Side-chain changes in a minibinder against a DUF1877 domain-containing protein

The site on this DUF1877 domain-containing protein posed a mixed chemical problem. Hydrophobic side chains on its strands lay among loops rich in glycine and acidic residues, with an arginine on a nearby helix. A binder had to cover the greasy surface without stranding polar groups. All structures and outcomes here were computed, so the binding effects, however reasonable, remain unmeasured predictions.

Target sequence: MGALFGYFAAADDDDALGAVVRDDDEPFGTGYDGTVVKGLDPVVALGPAEELLTGRSAAELRADPRCGGLVGTSEDGEALVLSLSDALRDALARCGDAAPAEVAARWAATDGLFPGVPDPEHLADFLRELAALAARAAARGGRLYCWVCP

Starting 92-residue minibinder: MSKKEKKIIKELKLELKDHFKRFIYEASMNEKIRKFFKKIFLVYQKLVVEDKDEGNLEKLEELDDFFTNLFEKDPEDYDEEKINKILDKLLQ

Predicted complex (target, then binder):
């Protein structure tokens, strides 16, 4: 029913494009360290969480070319890859165990962002997965990305 | 190109980036919007991302108008042939 978003770690932009190279039977992101979610896009939905985690303003995020920056597409154009900021990776990698729940509560309360009333625990689980991913990426000198399959 | 025109183009490209982000968000939730994903992405990539040598202000303004109209209209009422013609023109 909705678009899928695959958050994943890769070494650089060229490596990240491999996530949307598809053998007919293989899902996008196969072979990459990542997690798939519905409805949590990296360009609008993630923004308030990134502000809370990094302390950066919306204007600073808008000015960052890696915040939802277009890396490229699959050959057939059915998916695209977006970058995530290094500040977000670092904030997620360093956050304490309480931060996902605290951020999720405030994120869920963001006016006009979600069509319904989101479960803060679902958002917290997503942030815990993303934090673990960010820590692994940072340990390898890697960066964060998101593939989008509408 | 004048300093004034360069400033206008820079500001318009920032607005188009916001429109593209909104398009990704909207397409994630609505199949009627999602079907234009490939063409809108190609237009955006060509005119906004890869436009290194020439700012074509007229085409950038047309793309801005396109997004504005797309978001204002009920997706159930989209004229798909008209939308595709506009996108094809922008790709030329």
């Amino acid at each position: 029913m909705g678009a899928l978003f695959g958050y994943f770690a890769a070494a650089d932009d060229d490596d990240a494009l491999g996530a949307v190279v598809r053998d007919d039977d293989e899902p996008f992101g196969t072979g990459y360290d990542g997690t798939v979610v519905k409805g949590l896009d990296p360009v609008v939905a993630l923004g308030p969480a990134e502000e809370l985690l990094t302390g950066r303003s919306a204007a600073e995020l808008r000015a960052d070319p890696r915040c939802g920056g277009l890396v490229g597409t699959s050959e057939d154009g059915e998916a695209l890859v977006l970058s995530l900021s290094d500040a977000l990776r670092d904030a997620l990698a360093r956050c304490g165990d309480a931060a996902p729940a605290e951020v999720a509560a405030r994120w869920a309360a963001t006016d006009g962002l979600f069509p319904g009333v989101p479960d803060p625990e679902h958002l917290a689980d997503f942030l815990r997965e993303l934090a673990a991913l960010a820590a692994r990426a940072a340990a390898r000198g890697g960066r964060l990305y998101c593939w989008v399959c509408p | 190109m004048s300093k004034k025109e360069k400033k206008i183009i820079k500001e318009l490209k920032l607005e188009l980036k916001d429109h593209f982000k909104r398009f990704i968000y909207e397409a994630s939730m609505n199949e009627k919007i999602r079907k234009f994903f490939k063409k809108i992405f190609l237009v955006y990539q060509k005119l906004v991302v890869e436009d290194k040598d020439e700012g074509n202000l007229e085409k950038l303004e047309e793309l801005d108008d396109f997004f504005t109209n797309l978001f204002e209209k009920d997706p159930e009422d989209y004229d798909e042939e008209k939308i595709n013609k506009i996108l094809d023109k922008l790709l030329q």

Each step changed the binder and was compared with the parent, the best design up to that point.

Step 1 was L14R+F41Y. L14, on the binder's first helix, grazed target R62, while F41, on the second, lay against target L70 and T73. The predicted effect was negative. No reliable pose emerged, and neither change could be blamed separately.

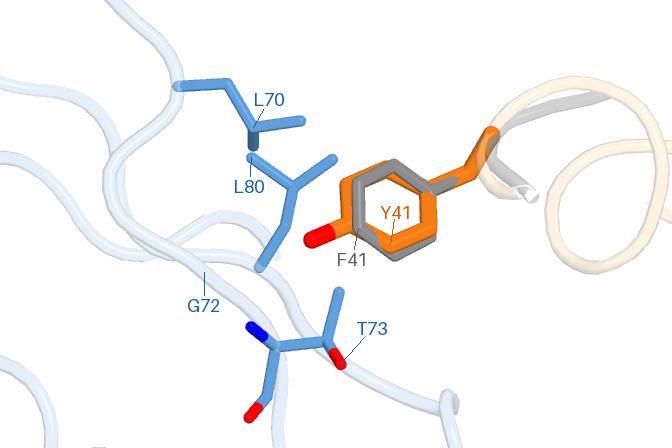
F41Y overlaid on the parent's pose, with the old side chain gray, the new one orange, and target L70, G72, T73 and L80 blue. Here and below, any dashes link polar atoms that lie close in one sampled model; a bond that most other predictions lack is treated as absent in the text.

Step 2 made L14I alone, at that light contact with target R62. It was expected to hurt. The binder could not be placed confidently, though isoleucine's weaker preference for helices may have contributed.

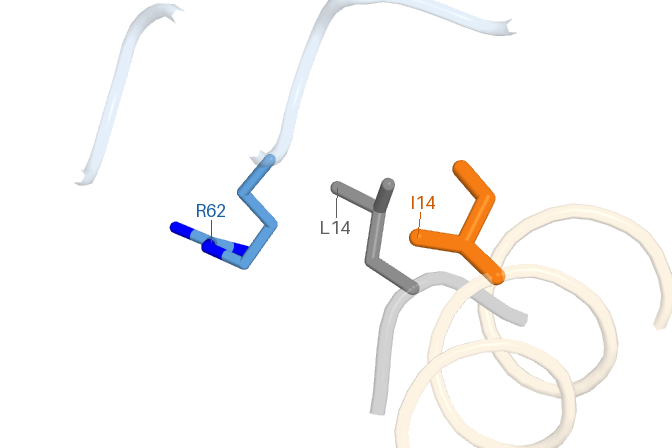
L14I beside target R62.

In step 3, F37Y altered a second-helix ring that rested on target L80 and P150. The prediction was negative. The pose was uncertain, but a hydroxyl could be costly to bury among these nonpolar neighbours.

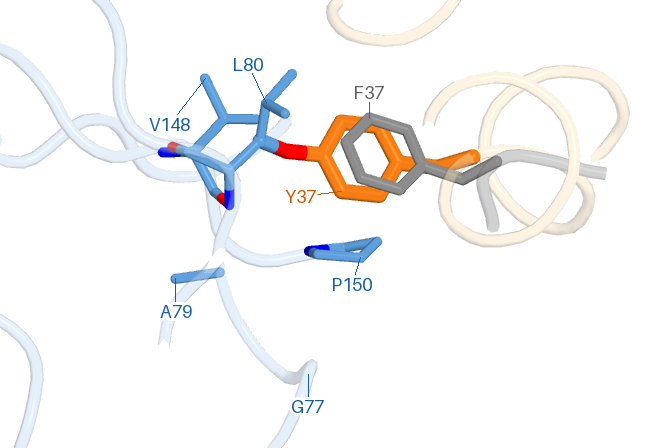
F37Y among target G77, A79, L80, V148 and P150.

Step 4, K38N, replaced a second-helix lysine hydrogen-bonded to the backbone of target D76. This was expected to hurt. Asparagine may have been too short to reach that loop, although there was no dependable pose to check.

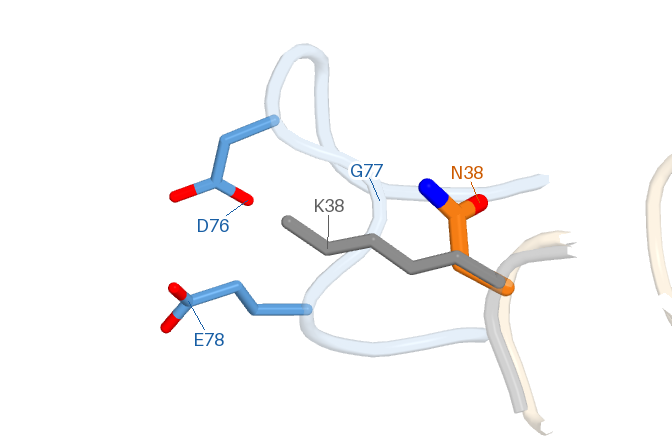
K38N laid onto the parent's pose near target D76, G77 and E78.

Step 5 combined E15K+Y25F+D74N. On the first helix, E15 formed a salt bridge with target R62, and Y25 touched target D41 and V44 while hydrogen-bonding to the L113 backbone. Binder loop residue D74 had no stable contact. Together they had a negative predicted effect, and an unresolved pose left the cause open.

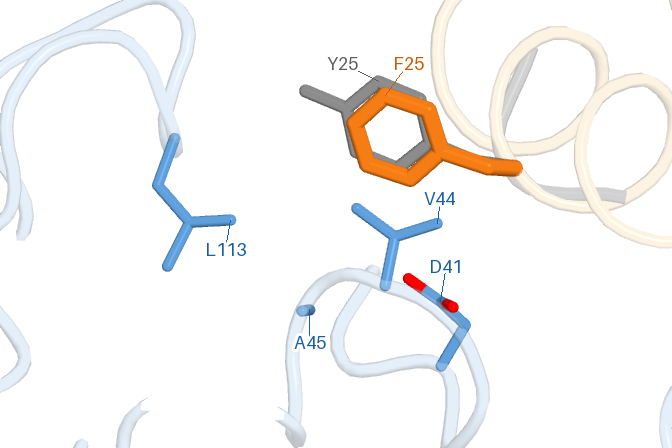
Y25F with target D41, V44, A45 and L113.

Step 6, D18S, removed a first-helix carboxylate that lay against target R62 in a salt bridge. The change was expected to hurt, leaving the starting design as parent. No trustworthy pose resulted, but losing the charge pair was a plausible cause.

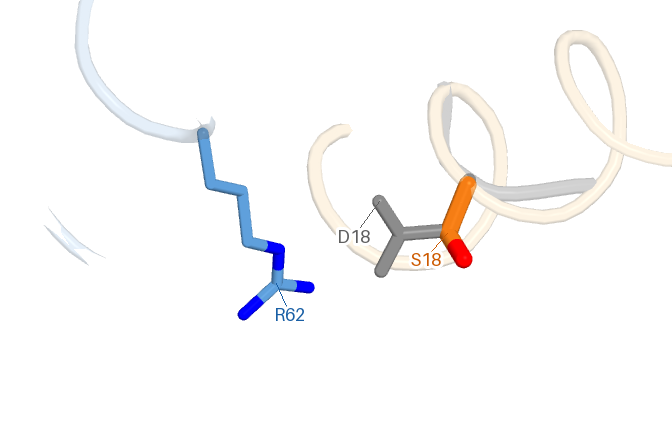
D18S superimposed on the parent's pose beside target R62.

Step 7 was K21N, where the first-helix lysine touched target V43 and hydrogen-bonded to the C67 backbone. The predicted effect was strongly positive, and this variant became the parent. N21 kept the V43 contact and binder K17 took over the C67 bond, while binder L14 and Y44 settled against target R62 and L70, respectively. The shorter side chain probably let both helices seat better.

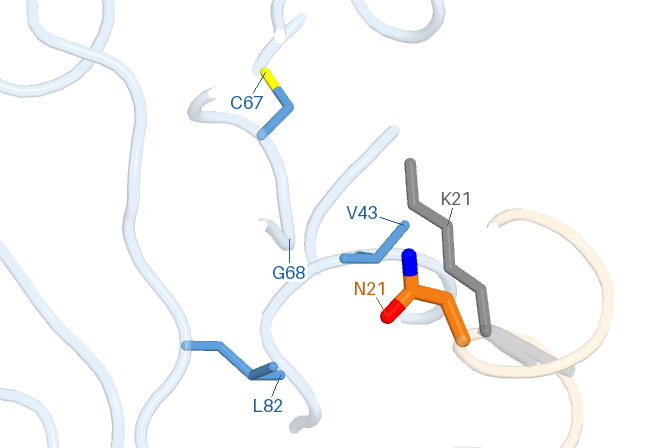
K21N with target V43, C67, G68 and L82.

Step 8 paired E15W+I24L on the first helix. E15 now only brushed target R62, whereas I24 nestled against target F5, L82 and V148. The pair was expected to hurt. W15 found no steady partner, L24 only skimmed target F5, L80 and L82, and binder L14 lost its packing against R62. Leucine's shape may have fitted the patch less well, though its effect was not isolated.

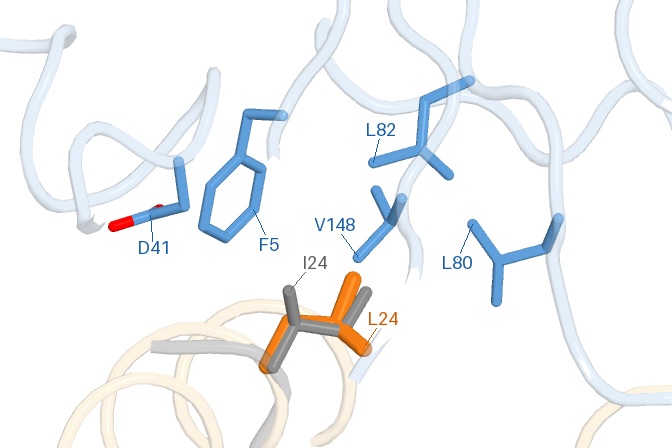
I24L among target F5, D41, L80, L82 and V148.

In step 9, S28F replaced a first-helix serine that touched target F5 and shared a backbone-to-backbone hydrogen bond with A3. The prediction was strongly negative. The ring contacted target G2, A3, F5 and G39, but the backbone bond vanished, as did binder F20's contact with target L80 and binder K38's salt bridge to target E78. The bulk likely displaced the binder.

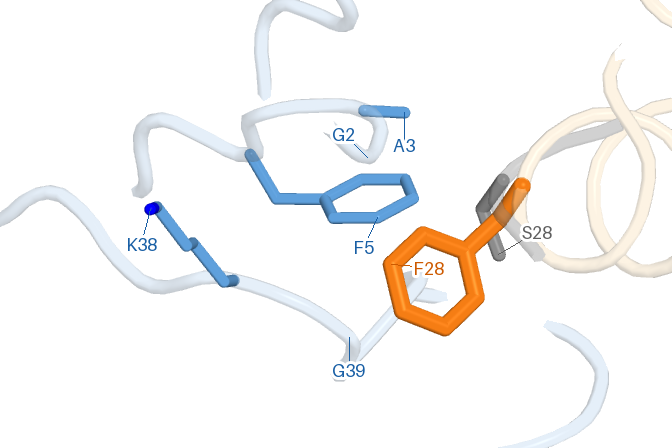
S28F with target residues G2, A3, F5, K38 and G39.

Step 10 was L14E+Y25F+F41V. L14 leaned on target R62, Y25 met target D41, V44 and the L113 backbone, and F41 touched target L80. The set was expected to help and was carried forward. E14 barely reached R62, F25 lay against D41, V44 and L113, and V41 touched T73 and L80. Binder I24 gained target L80, and binder Q45 hydrogen-bonded to target T73. The tyrosine hydroxyl seemed dispensable here, but no single change could be credited.

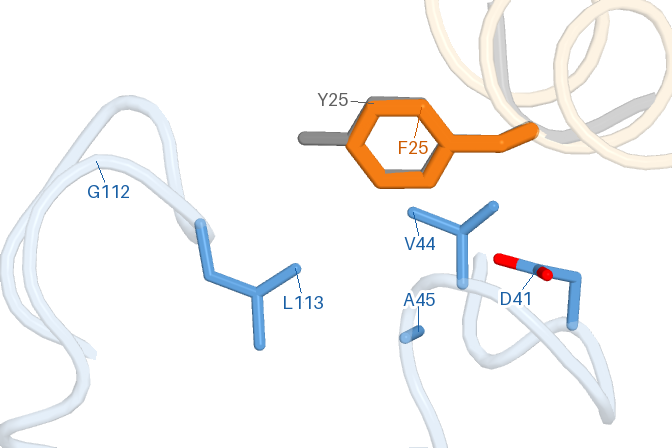
Y25F beside target D41, V44, A45, G112 and L113.

Step 11, F25I, exchanged the ring covering target D41, V44 and L113 for a branched side chain. A large negative effect was predicted. I25 touched only target D41 and V43, and binder I24 lost target F5. Isoleucine apparently lacked the ring's reach.

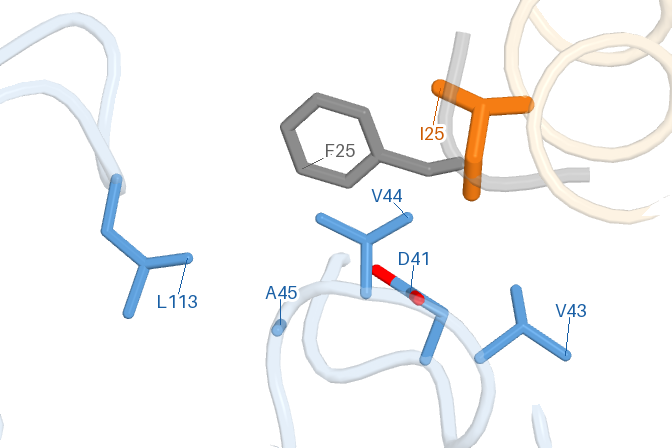
F25I with target D41, V43, V44, A45 and L113.

Step 12 combined N21K+S28K+V49I. N21 touched target V43, S28 touched target F5, and second-helix V49 touched target L70. This was expected to hurt badly. K28 made a salt bridge with target D41 and bonded to the G39 backbone, and I49 kept L70. K21 reclaimed target C67, while binder K17 lost its bonds to the backbone of target D64, P65 and C67. Either lysine may have crowded the interface, consistent with steps 7 and 9.

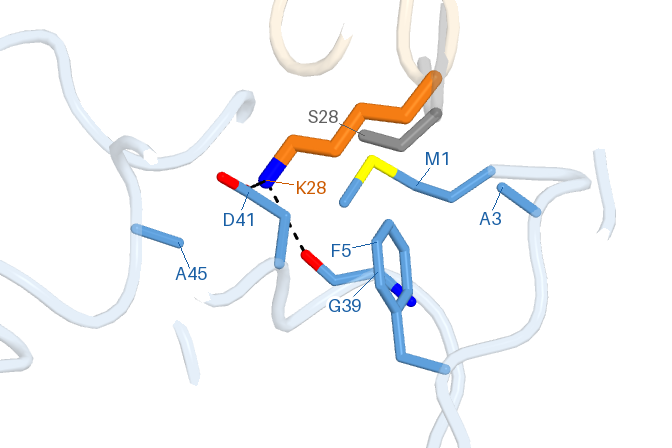
S28K among target M1, A3, F5, G39, D41 and A45.

Step 13 was E14L+V41S, with E14 grazing target R62 and V41 resting on target T73 and L80. The predicted effect was positive, making this the parent. L14 restored packing against R62, while S41 hardly touched its neighbours. Binder F20, L42 and Q45 gained contacts with target L70, G77 and the T73 backbone, respectively. Leucine's packing, room freed by serine, or both could explain the gain.

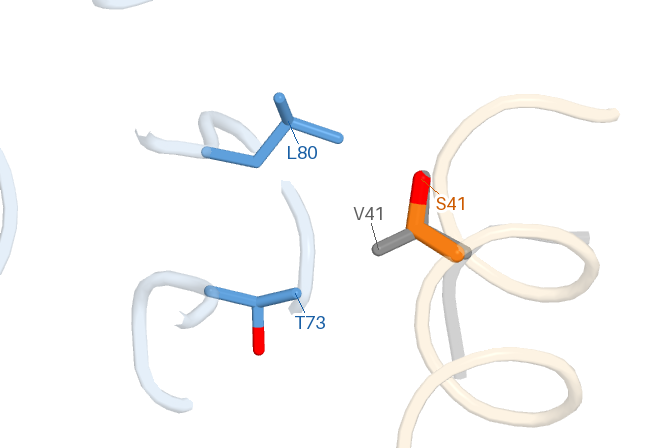
V41S beside target T73 and L80.

Step 14 made V49I alone, at the contact with target L70. It was expected to make little difference and was not kept. Isoleucine touched the same leucine, its extra carbon apparently adding nothing useful.

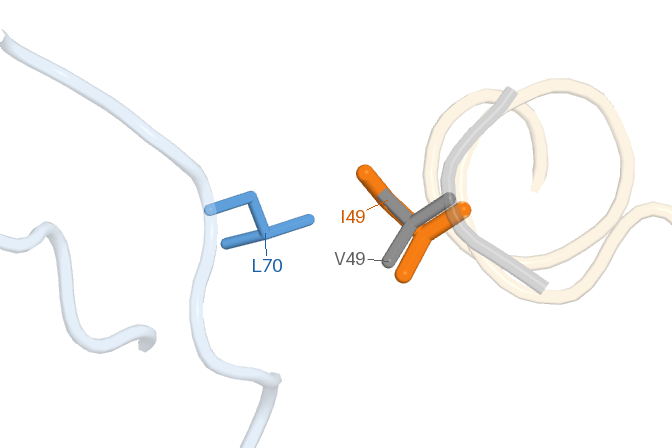
V49I beside target L70.

Step 15 was L14K+F25D+S41T. L14 lay on target R62, F25 covered target D41, V44 and L113, and S41 brushed target T73 and L80. The predicted effect was strongly negative. T41 made fuller contact with both neighbours, but K14 had no steady partner, and D25 lost L113 and sat close to D41. Like-charge repulsion and loss of the ring were plausible causes, though neither was isolated.

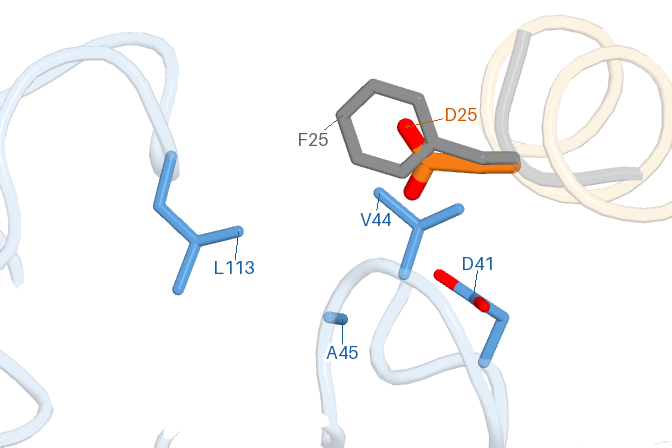
F25D with target D41, V44, A45 and L113.

Step 16, N69D, altered a third-helix residue with no lasting target contact. The predicted effect was neutral, and the parent stayed. Aspartate also remained off the interface, which probably explained the result.

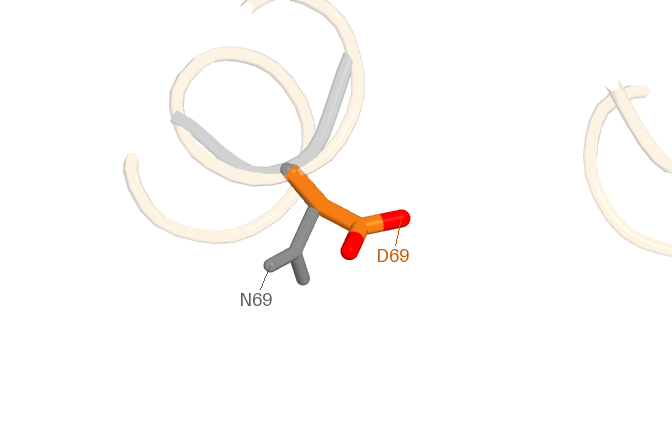
N69D, with no target residue near enough to draw.

The best design came from step 13 and was predicted to bind far better than the start. It carried K21N+Y25F+F41S, position 14 having returned to leucine.

Final sequence: MSKKEKKIIKELKLELKDHFNRFIFEASMNEKIRKFFKKISLVYQKLVVEDKDEGNLEKLEELDDFFTNLFEKDPEDYDEEKINKILDKLLQ

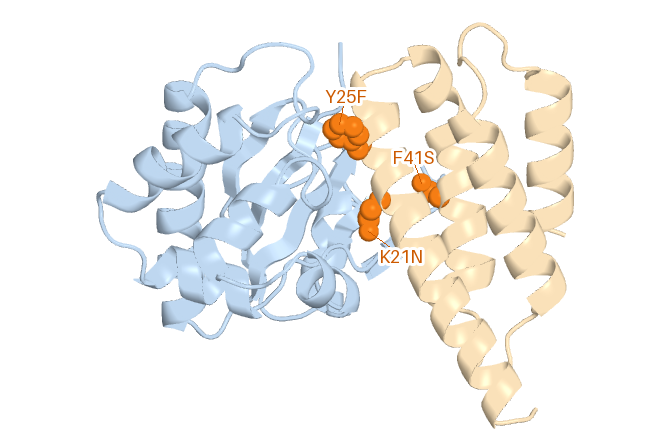
The final complex, with the target pale blue, the binder pale orange and side chains differing from the start as orange spheres.

Overall, the predictions favored a hydrophobic centre, with binder F20, I24 and F37 covering target F5, L70, L80, L82, V148 and P150, and an aromatic ring at binder position 25 reaching target V44 and L113. Around it, they favored binder L14 and D18 against target R62, binder K17 bonding to the target's loop backbone, binder K38 beside target G77 and E78, and binder Q45 bonding to target T73. Compact side chains suited three binder positions: asparagine at 21, the clearest single gain, serine at 28 and, less certainly, serine at 41. The predictions argued against lysine at 21, bulk at 28, losing the ring at 25, a hydroxyl at 37, and shortening the charged residues at 18 and 38 to neutral ones.